# Sequential Substitutions in a Nanobody against a MoaD-Related Domain Protein

The target was the molybdopterin cofactor biosynthesis MoaD-related C-terminal domain-containing protein from Chloroflexota.

Target sequence: MAEPVHREWIQRGIPLKLFRDYLIDLGGSLAADGDVEGPGWQAHLERVEDFQIGSVRVGQVHVEIEGQSETLDALLSQLEKKLLRAGA

Starting nanobody, the first running best, numbered sequentially along the chain: DVQLVESGGGLVQPGGSLRLSCAASGRTFSIRVMGWFRQAPGKEREFVVAISLLGGTYDAVSLEGRFTISRDNAKNTVYLQINSLRPEDTAVYYCASDRRLRLSRVPNPEVYDYWGQGTLVTVSS

A model of the two together, with the target as the first chain:
């Protein structure tokens, strides 16, 4: 069993609840304390301070996902499609 | 609640090896990360290594890979293998657990919900 990998980034332009709903749509289940777990992966989402330029504010979500590399590649590919349709 | 009990500490000679154990009991299904910390006399608690439920390992870079974490899920136990022991490795070693997957913060002792009472490792000079 290959060792799992960890992916971490700040996602702008999406509310935390919508991001979490996307993960659930992609096979995740809500765990205790708000984490999401799916087959071969786990995710932690945390809202962080908005990104601001002048008077414009953009929401930010700190994302951490761990899982097997192949599983994450597939998951993140599908997540990217959802984010593009949401304008993120 | 989760209870953590470390064992395996003792007196060892420089260059030797030692394996520590941390047995978890109680609500073990809630554990997402388990970590090892150490505290030498007069110093702050220092991160050593952590392992996630999925088996990902996260090491302190300064320890140069001499510390290896593993787990046995059937026994709800994690192990810390310490190789090439040096006198500066003398410390009380603590096991800790976190209910959330906060891998970017595993070196931060404040994120861990539960702690064991520690096991003393002494490396003779």
């Amino acid at each position: 069993m290959a060792e799992p990998v960890h992916r971490e980034w700040i996602q702008r332009g999406i509310p935390l609840k919508l991001f979490r709903d996307y993960l659930i749509d992609l096979g995740g289940s809500l765990a205790a304390d708000g984490d999401v777990e799916g087959p071969g992966w786990q995710a932690h989402l945390e809202r962080v301070e908005d990104f601001q330029i002048g008077s414009v504010r953009v929401g930010q979500v700190h994302v951490e996902i761990e899982g097997q590399s192949e599983t994450l590649d597939a998951l993140l590919s599908q997540l990217e499609k959802k984010l593009l349709r949401a304008g993120a | 609640d989760v209870q953590l009990v470390e064992s395996g500490g003792g007196l060892v000679q420089p260059g030797g090896s030692l394996r520590l154990s941390c047995a978890a009991s109680g609500r073990t299904f809630s554990i997402r990360v388990m970590g090892w910390f150490r505290q030498a006399p007069g110093k702050e608690r220092e991160f050593v290594v952590a392992i996630s439920l999925l088996g990902g390992t996260y090491d302190a870079v300064s320890l140069e890979g001499r510390f290896t974490i593993s787990r046995d899920n059937a026994k709800n136990t994690v192990y810390l293998q310490i190789n090439s022991l040096r006198p500066e490795d003398t410390a009380v070693y603590y096991c800790a657990s976190d209910r959330r997957l906060r891998l970017s913060r595993v070196p931060n002792p404040e994120v861990y919900d539960y702690w064991g009472q520690g096991t003393l490792v002494t490396v003779s000079s």

Structures and binding effects alike were computed with a model; nothing here was measured.

## L54I and R102M

The variant joining L54I in CDR2 to R102M in CDR3 was predicted to bind far more weakly than the starting design, which remained the running best. Leu54 had packed against Trp41, Gln42 and Glu66 of the target, and Arg102 against the target's His44. With both substitutions in place, the model could not settle on a binding pose. Methionine lacks arginine's positive charge, which may have mattered beside so acidic a target, but the pair leaves the two effects unseparated.

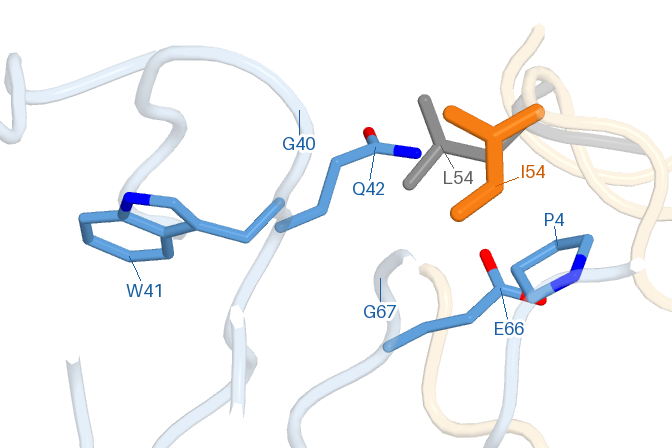
L54I in the nanobody, laid onto the earlier design's pose, near target residues Trp41, Gln42 and Glu66; old side chain gray, new one orange, target residues blue. These views use one predicted model apiece and draw its polar contacts as dashes; the text goes by what most predictions agree on, which may be fewer bonds.

## G55F and R102Y

Combining G55F in CDR2 with R102Y in CDR3 was also predicted to be strongly deleterious, and the running best stood. Gly55 had only grazed Glu3 and Pro4 of the target, while Arg102 lay against the target's His44. Again no pose could be trusted. Tyrosine, like methionine, carries no positive charge, so a need for charge at 102 is one possible reading; the bulk of Phe55 is another suspect.

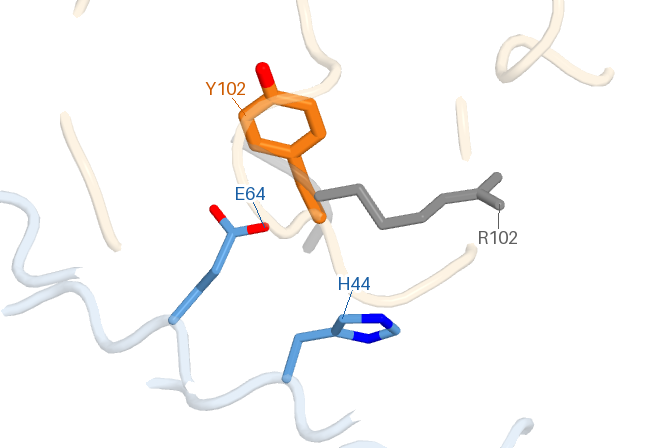
R102Y in the nanobody, laid onto the earlier design's pose, with target residues His44 and Glu64.

## R105E

The single CDR3 substitution R105E ranked far worse than the running best and was not kept. Arg105 had formed a salt bridge with the target's Glu46. Glutamate reversed that charge, and the modelled complex lost its confident placement. Repulsion between two acidic side chains is the likely reason.

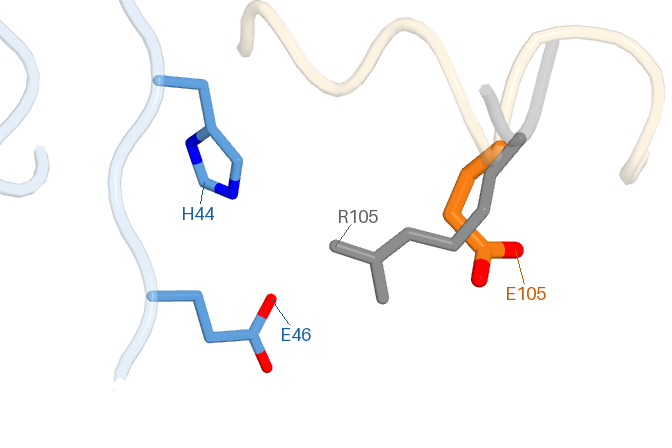
R105E in the nanobody, with target residues His44 and Glu46.

## L54M

The CDR2 substitution L54M was predicted to bind more tightly and became the new running best. Leu54 had packed on the target's Trp41, Gln42 and Glu66; Met54 kept all three and added Gly40 and Gly67. Methionine is longer than leucine yet still hydrophobic, which probably let it cover more of this patch.

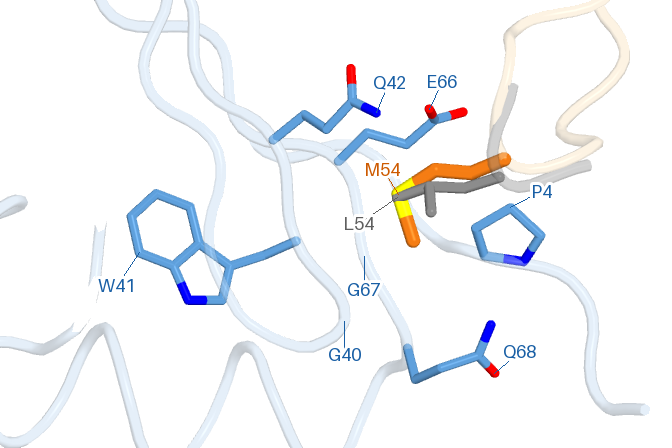
L54M in the nanobody, with target residues Gly40, Trp41, Gln42, Glu66 and Gly67.

## L101H

Replacing Leu101 in CDR3 with histidine was predicted to weaken binding greatly, so the Met54 design remained the running best. Leu101 had packed on the target's Gln42 and Ala43, while its backbone hydrogen-bonded to the target's Asp35. His101 kept the backbone bond and gained a hydrogen bond to Gln42, but lost its packing on Ala43. Nearby, the binder's Arg100 gained a salt bridge with the target's Asp33 and gave up its packing on His44. The new polar contacts evidently did not compensate, perhaps because this spot suits a hydrophobic side chain.

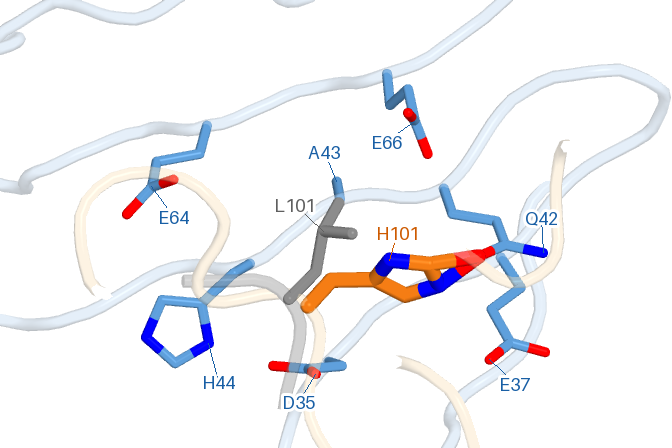
L101H in the nanobody, with target residues Asp35, Gln42, Ala43 and His44.

## D98G and R100N

The CDR3 pair D98G and R100N ranked far worse than the running best, which was retained. Asp98 had made no steady contact with the target, whereas Arg100 had packed on the target's Asp33 and His44. Neither new residue could be placed reliably. The contacts do not show why the loss was so large, nor which substitution caused it.

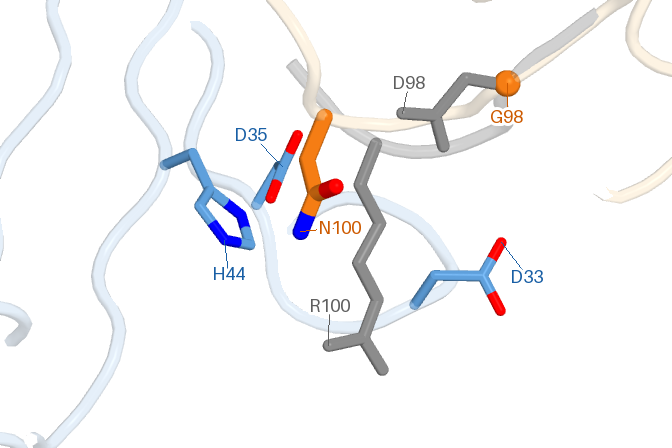
R100N and D98G in the nanobody, laid onto the earlier design's pose, with target residues Asp33, Asp35 and His44.

## L101R

L101R, a second test of this CDR3 position, was expected to hurt binding severely, and the running best did not change. The leucine's packing on the target's Gln42 and Ala43, and its backbone hydrogen bond to Asp35, gave way to a complex with no dependable pose. Like histidine, arginine is far more polar than leucine, which supports the inference that this site favors a hydrophobic residue.

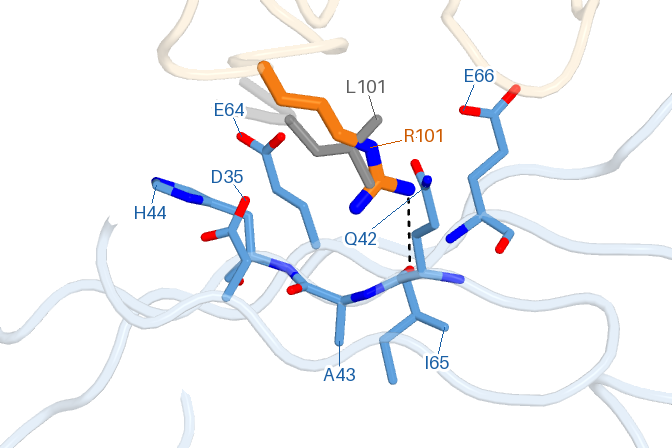
L101R in the nanobody, with target residues Asp35, Gln42, Ala43 and His44.

## M54L and P107R

Restoring leucine at position 54 in CDR2 while introducing P107R in CDR3 was predicted to be beneficial, and this variant became the running best. Leu54 returned to its packing on the target's Trp41, Gln42 and Glu66, giving up Gly40 and Gly67. Neither Pro107 nor Arg107 made a steady contact with the target. Yet this variant differed from the starting design only by P107R, and it outranked both that design and the Met54 one, so the arginine can be credited with a gain over the start. The contacts do not explain it; a general attraction between its positive charge and the acidic target is possible.

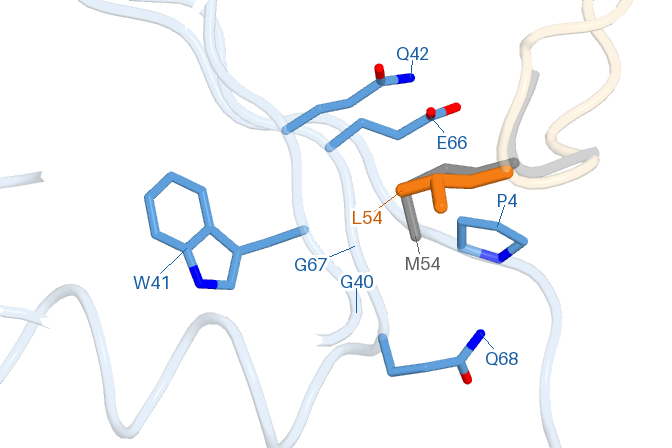
M54L in the nanobody, with target residues Gly40, Trp41, Gln42, Glu66 and Gly67.

## R102N

Alone in CDR3, R102N ranked far worse, and the Leu54, Arg107 design was kept. Asn102 exchanged arginine's packing on the target's His44 for a hydrogen bond to the same residue. Two neighboring binder residues also lost ground: Arg99 its packing on the target's Asp33, and Arg100 its packing on His44. Asparagine is shorter and uncharged, and one hydrogen bond apparently could not replace what arginine provided.

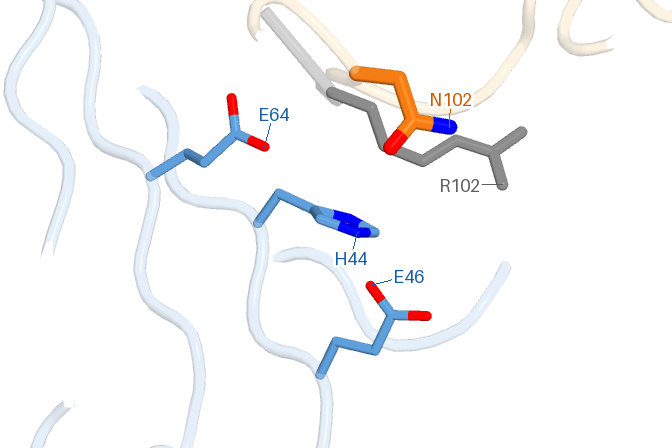
R102N in the nanobody, with target residues His44, Glu46 and Glu64.

## G55E and R100N

Together, G55E in CDR2 and R100N in CDR3 were predicted to tighten binding, and the variant became the running best. Glu55 merely skimmed the target's Glu3 and Pro4, as Gly55 had. At position 100 the change was clearer: arginine had packed on the target's His44, whereas the asparagine side chain hydrogen-bonded to the backbone of Asp33 and to Asp35, and packed on Asp35 and His44. The binder's Arg32 also gained a hydrogen bond to the target's Gln42. These contacts suggest that a compact polar side chain suits position 100, although the pair does not prove which substitution brought the gain.

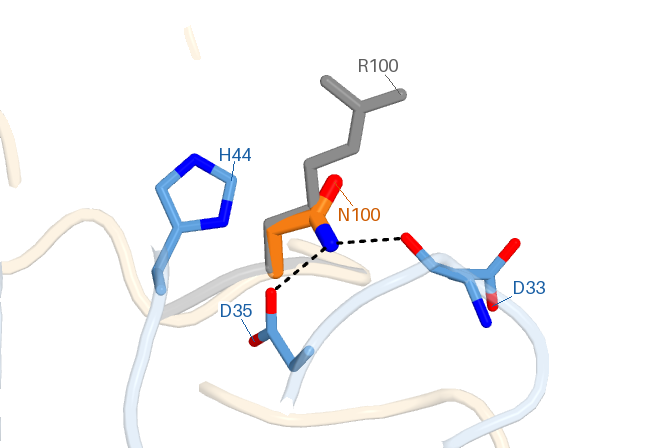
R100N in the nanobody, with target residues Asp33, Asp35 and His44.

## F29S and L101H

The variant with F29S in CDR1 and L101H in CDR3 was predicted to bind far more weakly, leaving the running best in place. Phe29 had only brushed the target's Ala32, while Leu101 had its packing on Gln42 and Ala43 and its backbone bond to Asp35. The model offered no reliable pose. L101H had been strongly unfavorable alone in an earlier background, so it may account for much of the loss; the effect of F29S remains unknown.

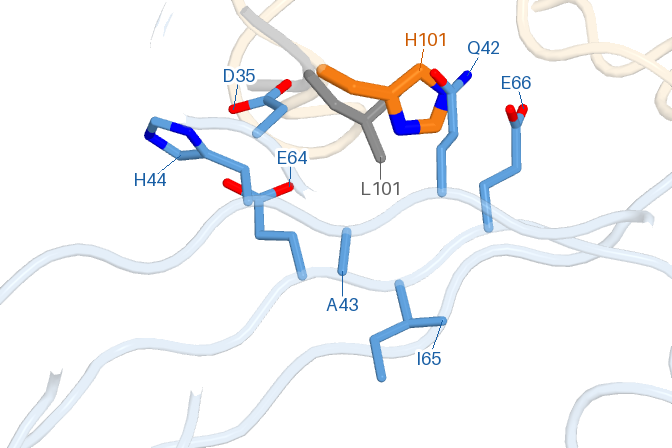
L101H in the nanobody, laid onto the earlier design's pose, with target residues Asp35, Gln42, Ala43 and His44.

## N100P and R105N

Two CDR3 substitutions, N100P and R105N, together ranked far worse and were discarded. Asn100 had supplied hydrogen bonds to the target's Asp33 backbone and to Asp35, and Arg105 a salt bridge with Glu46. No trustworthy placement emerged for their replacements. Proline's side chain cannot hydrogen-bond and asparagine has no charge to offer Glu46, so either change could have contributed.

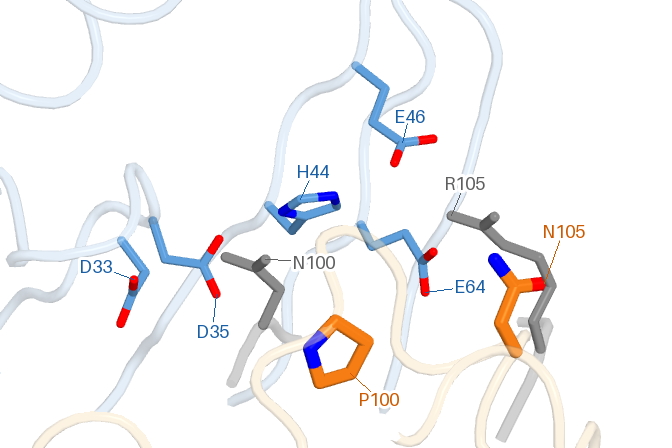
N100P and R105N in the nanobody, laid onto the earlier design's pose, with target residues Asp33, Asp35, His44 and Glu46.

## D98G and L101H

Pairing D98G with L101H, both in CDR3, was predicted to be highly deleterious, and the running best was unchanged. Asp98 had no steady partner on the target; Leu101 still packed on Gln42 and Ala43. The modelled pose was again uncertain. The loss of a hydrophobic side chain at 101 is a plausible cause, but the share due to D98G cannot be determined.

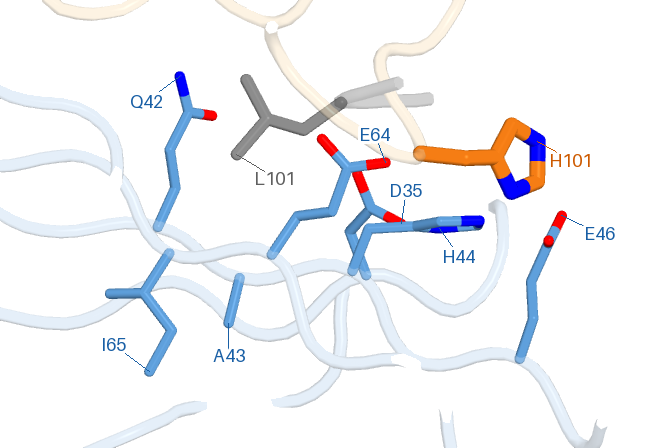
L101H in the nanobody, laid onto the earlier design's pose, with target residues Asp35, Gln42, Ala43 and His44.

## L54P and L103G

L54P in CDR2 with L103G in CDR3 was expected to hurt binding badly, and the variant was set aside. Leu54 had covered the target's Trp41, Gln42 and Glu66. Leu103 had packed on the target's His6 and Glu66, with its backbone hydrogen-bonded to Glu64. The altered complex could not be placed with confidence. Glycine has no side chain with which to replace leucine's packing, though the proline may have done equal harm.

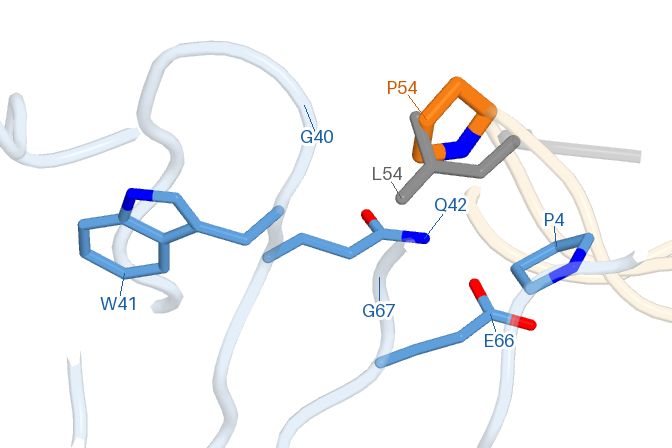
L54P in the nanobody, laid onto the earlier design's pose, with target residues Trp41, Gln42 and Glu66.

## N100K

The CDR3 substitution N100K was predicted to bind more weakly, a plain rather than drastic loss, and Asn100 was retained. Lys100 still packed on the target's His44 but lost the hydrogen bonds to Asp33 and Asp35. The binder's Arg32 partly adjusted, gaining a salt bridge with the target's Asp35 and packing on Glu37. Positive charge near these acids seemingly did not make up for asparagine's lost hydrogen bonds.

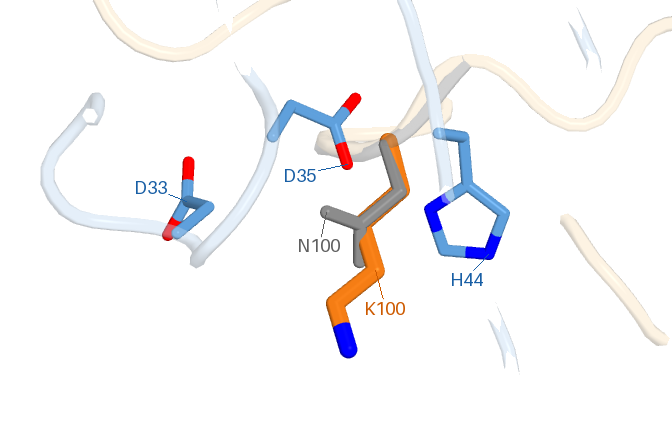
N100K in the nanobody, with target residues Asp33, Asp35 and His44.

## R32N and R99W

Substituting R32N in CDR1 and R99W in CDR3 gave a variant that ranked far worse, so the running best was retained. Arg32 had formed a salt bridge with the target's Glu37 and a hydrogen bond to Gln42; Arg99 had packed on Asp33. No firm pose remained. The variant removed two positive charges facing acidic residues, a likely but unseparated cause.

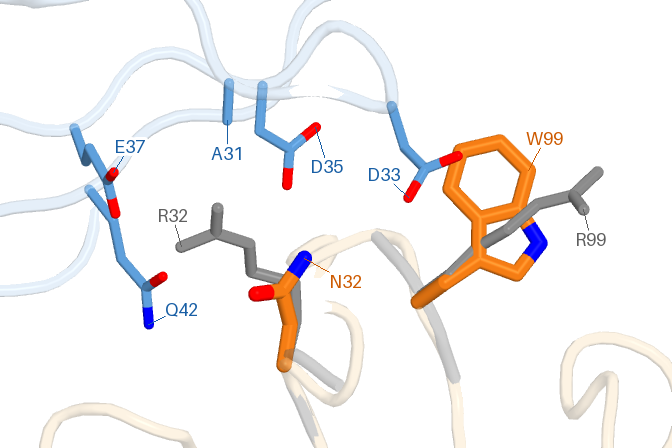
R32N and R99W in the nanobody, laid onto the earlier design's pose, with target residues Asp33, Asp35, Glu37 and Gln42.

## The overall best design

The overall best was the G55E, R100N variant, which also carried P107R. It was predicted to bind far more tightly than the starting design.

Final nanobody sequence: DVQLVESGGGLVQPGGSLRLSCAASGRTFSIRVMGWFRQAPGKEREFVVAISLLEGTYDAVSLEGRFTISRDNAKNTVYLQINSLRPEDTAVYYCASDRNLRLSRVRNPEVYDYWGQGTLVTVSS

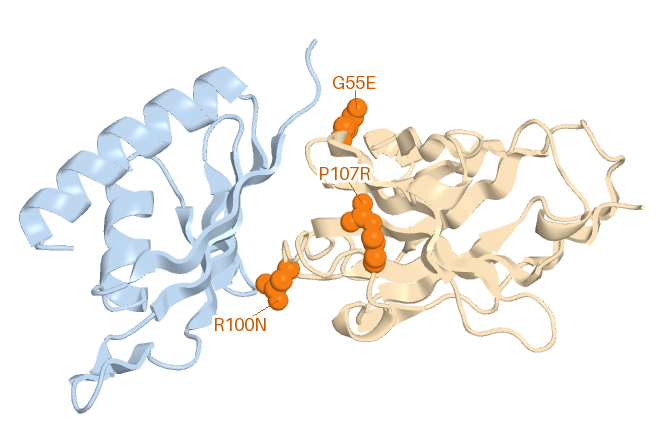
The whole final complex, with the target pale blue, the nanobody pale orange and the side chains that differ from the start shown as orange spheres.

## What this target wants from a binder

The predictions favor a CDR3 that sets basic and hydrophobic side chains against an acidic surface. Arginine is preferred at 105, opposite the target's Glu46, where glutamate alone was strongly unfavorable. It is also preferred at 102, beside His44, where asparagine alone failed and methionine and tyrosine failed in pairs. Arg32 and Arg99 appear worth keeping near Glu37 and Asp33, though they were tested only together.

Leucine is favored at 101, against Gln42 and Ala43; polar histidine and arginine should be avoided there. Leu103 probably needs its bulk, on the evidence of one paired variant. Position 54 accepts leucine or methionine over Trp41, while isoleucine and proline appeared only in unfavorable pairs.

More positive charge is not always better. At 100, asparagine outranked lysine, consistent with its hydrogen bonds to Asp33 and Asp35. Arginine at 107 is favored without a contact to explain it. Glutamate at 55 is acceptable in the best design, but its own contribution is unresolved. Asp98 is best left alone: glycine there occurred only in failing pairs, so the caution is tentative. Ser52 and Tyr58, both modelled as hydrogen-bonded to the target's Glu66, were never varied, and keeping them is the conservative choice.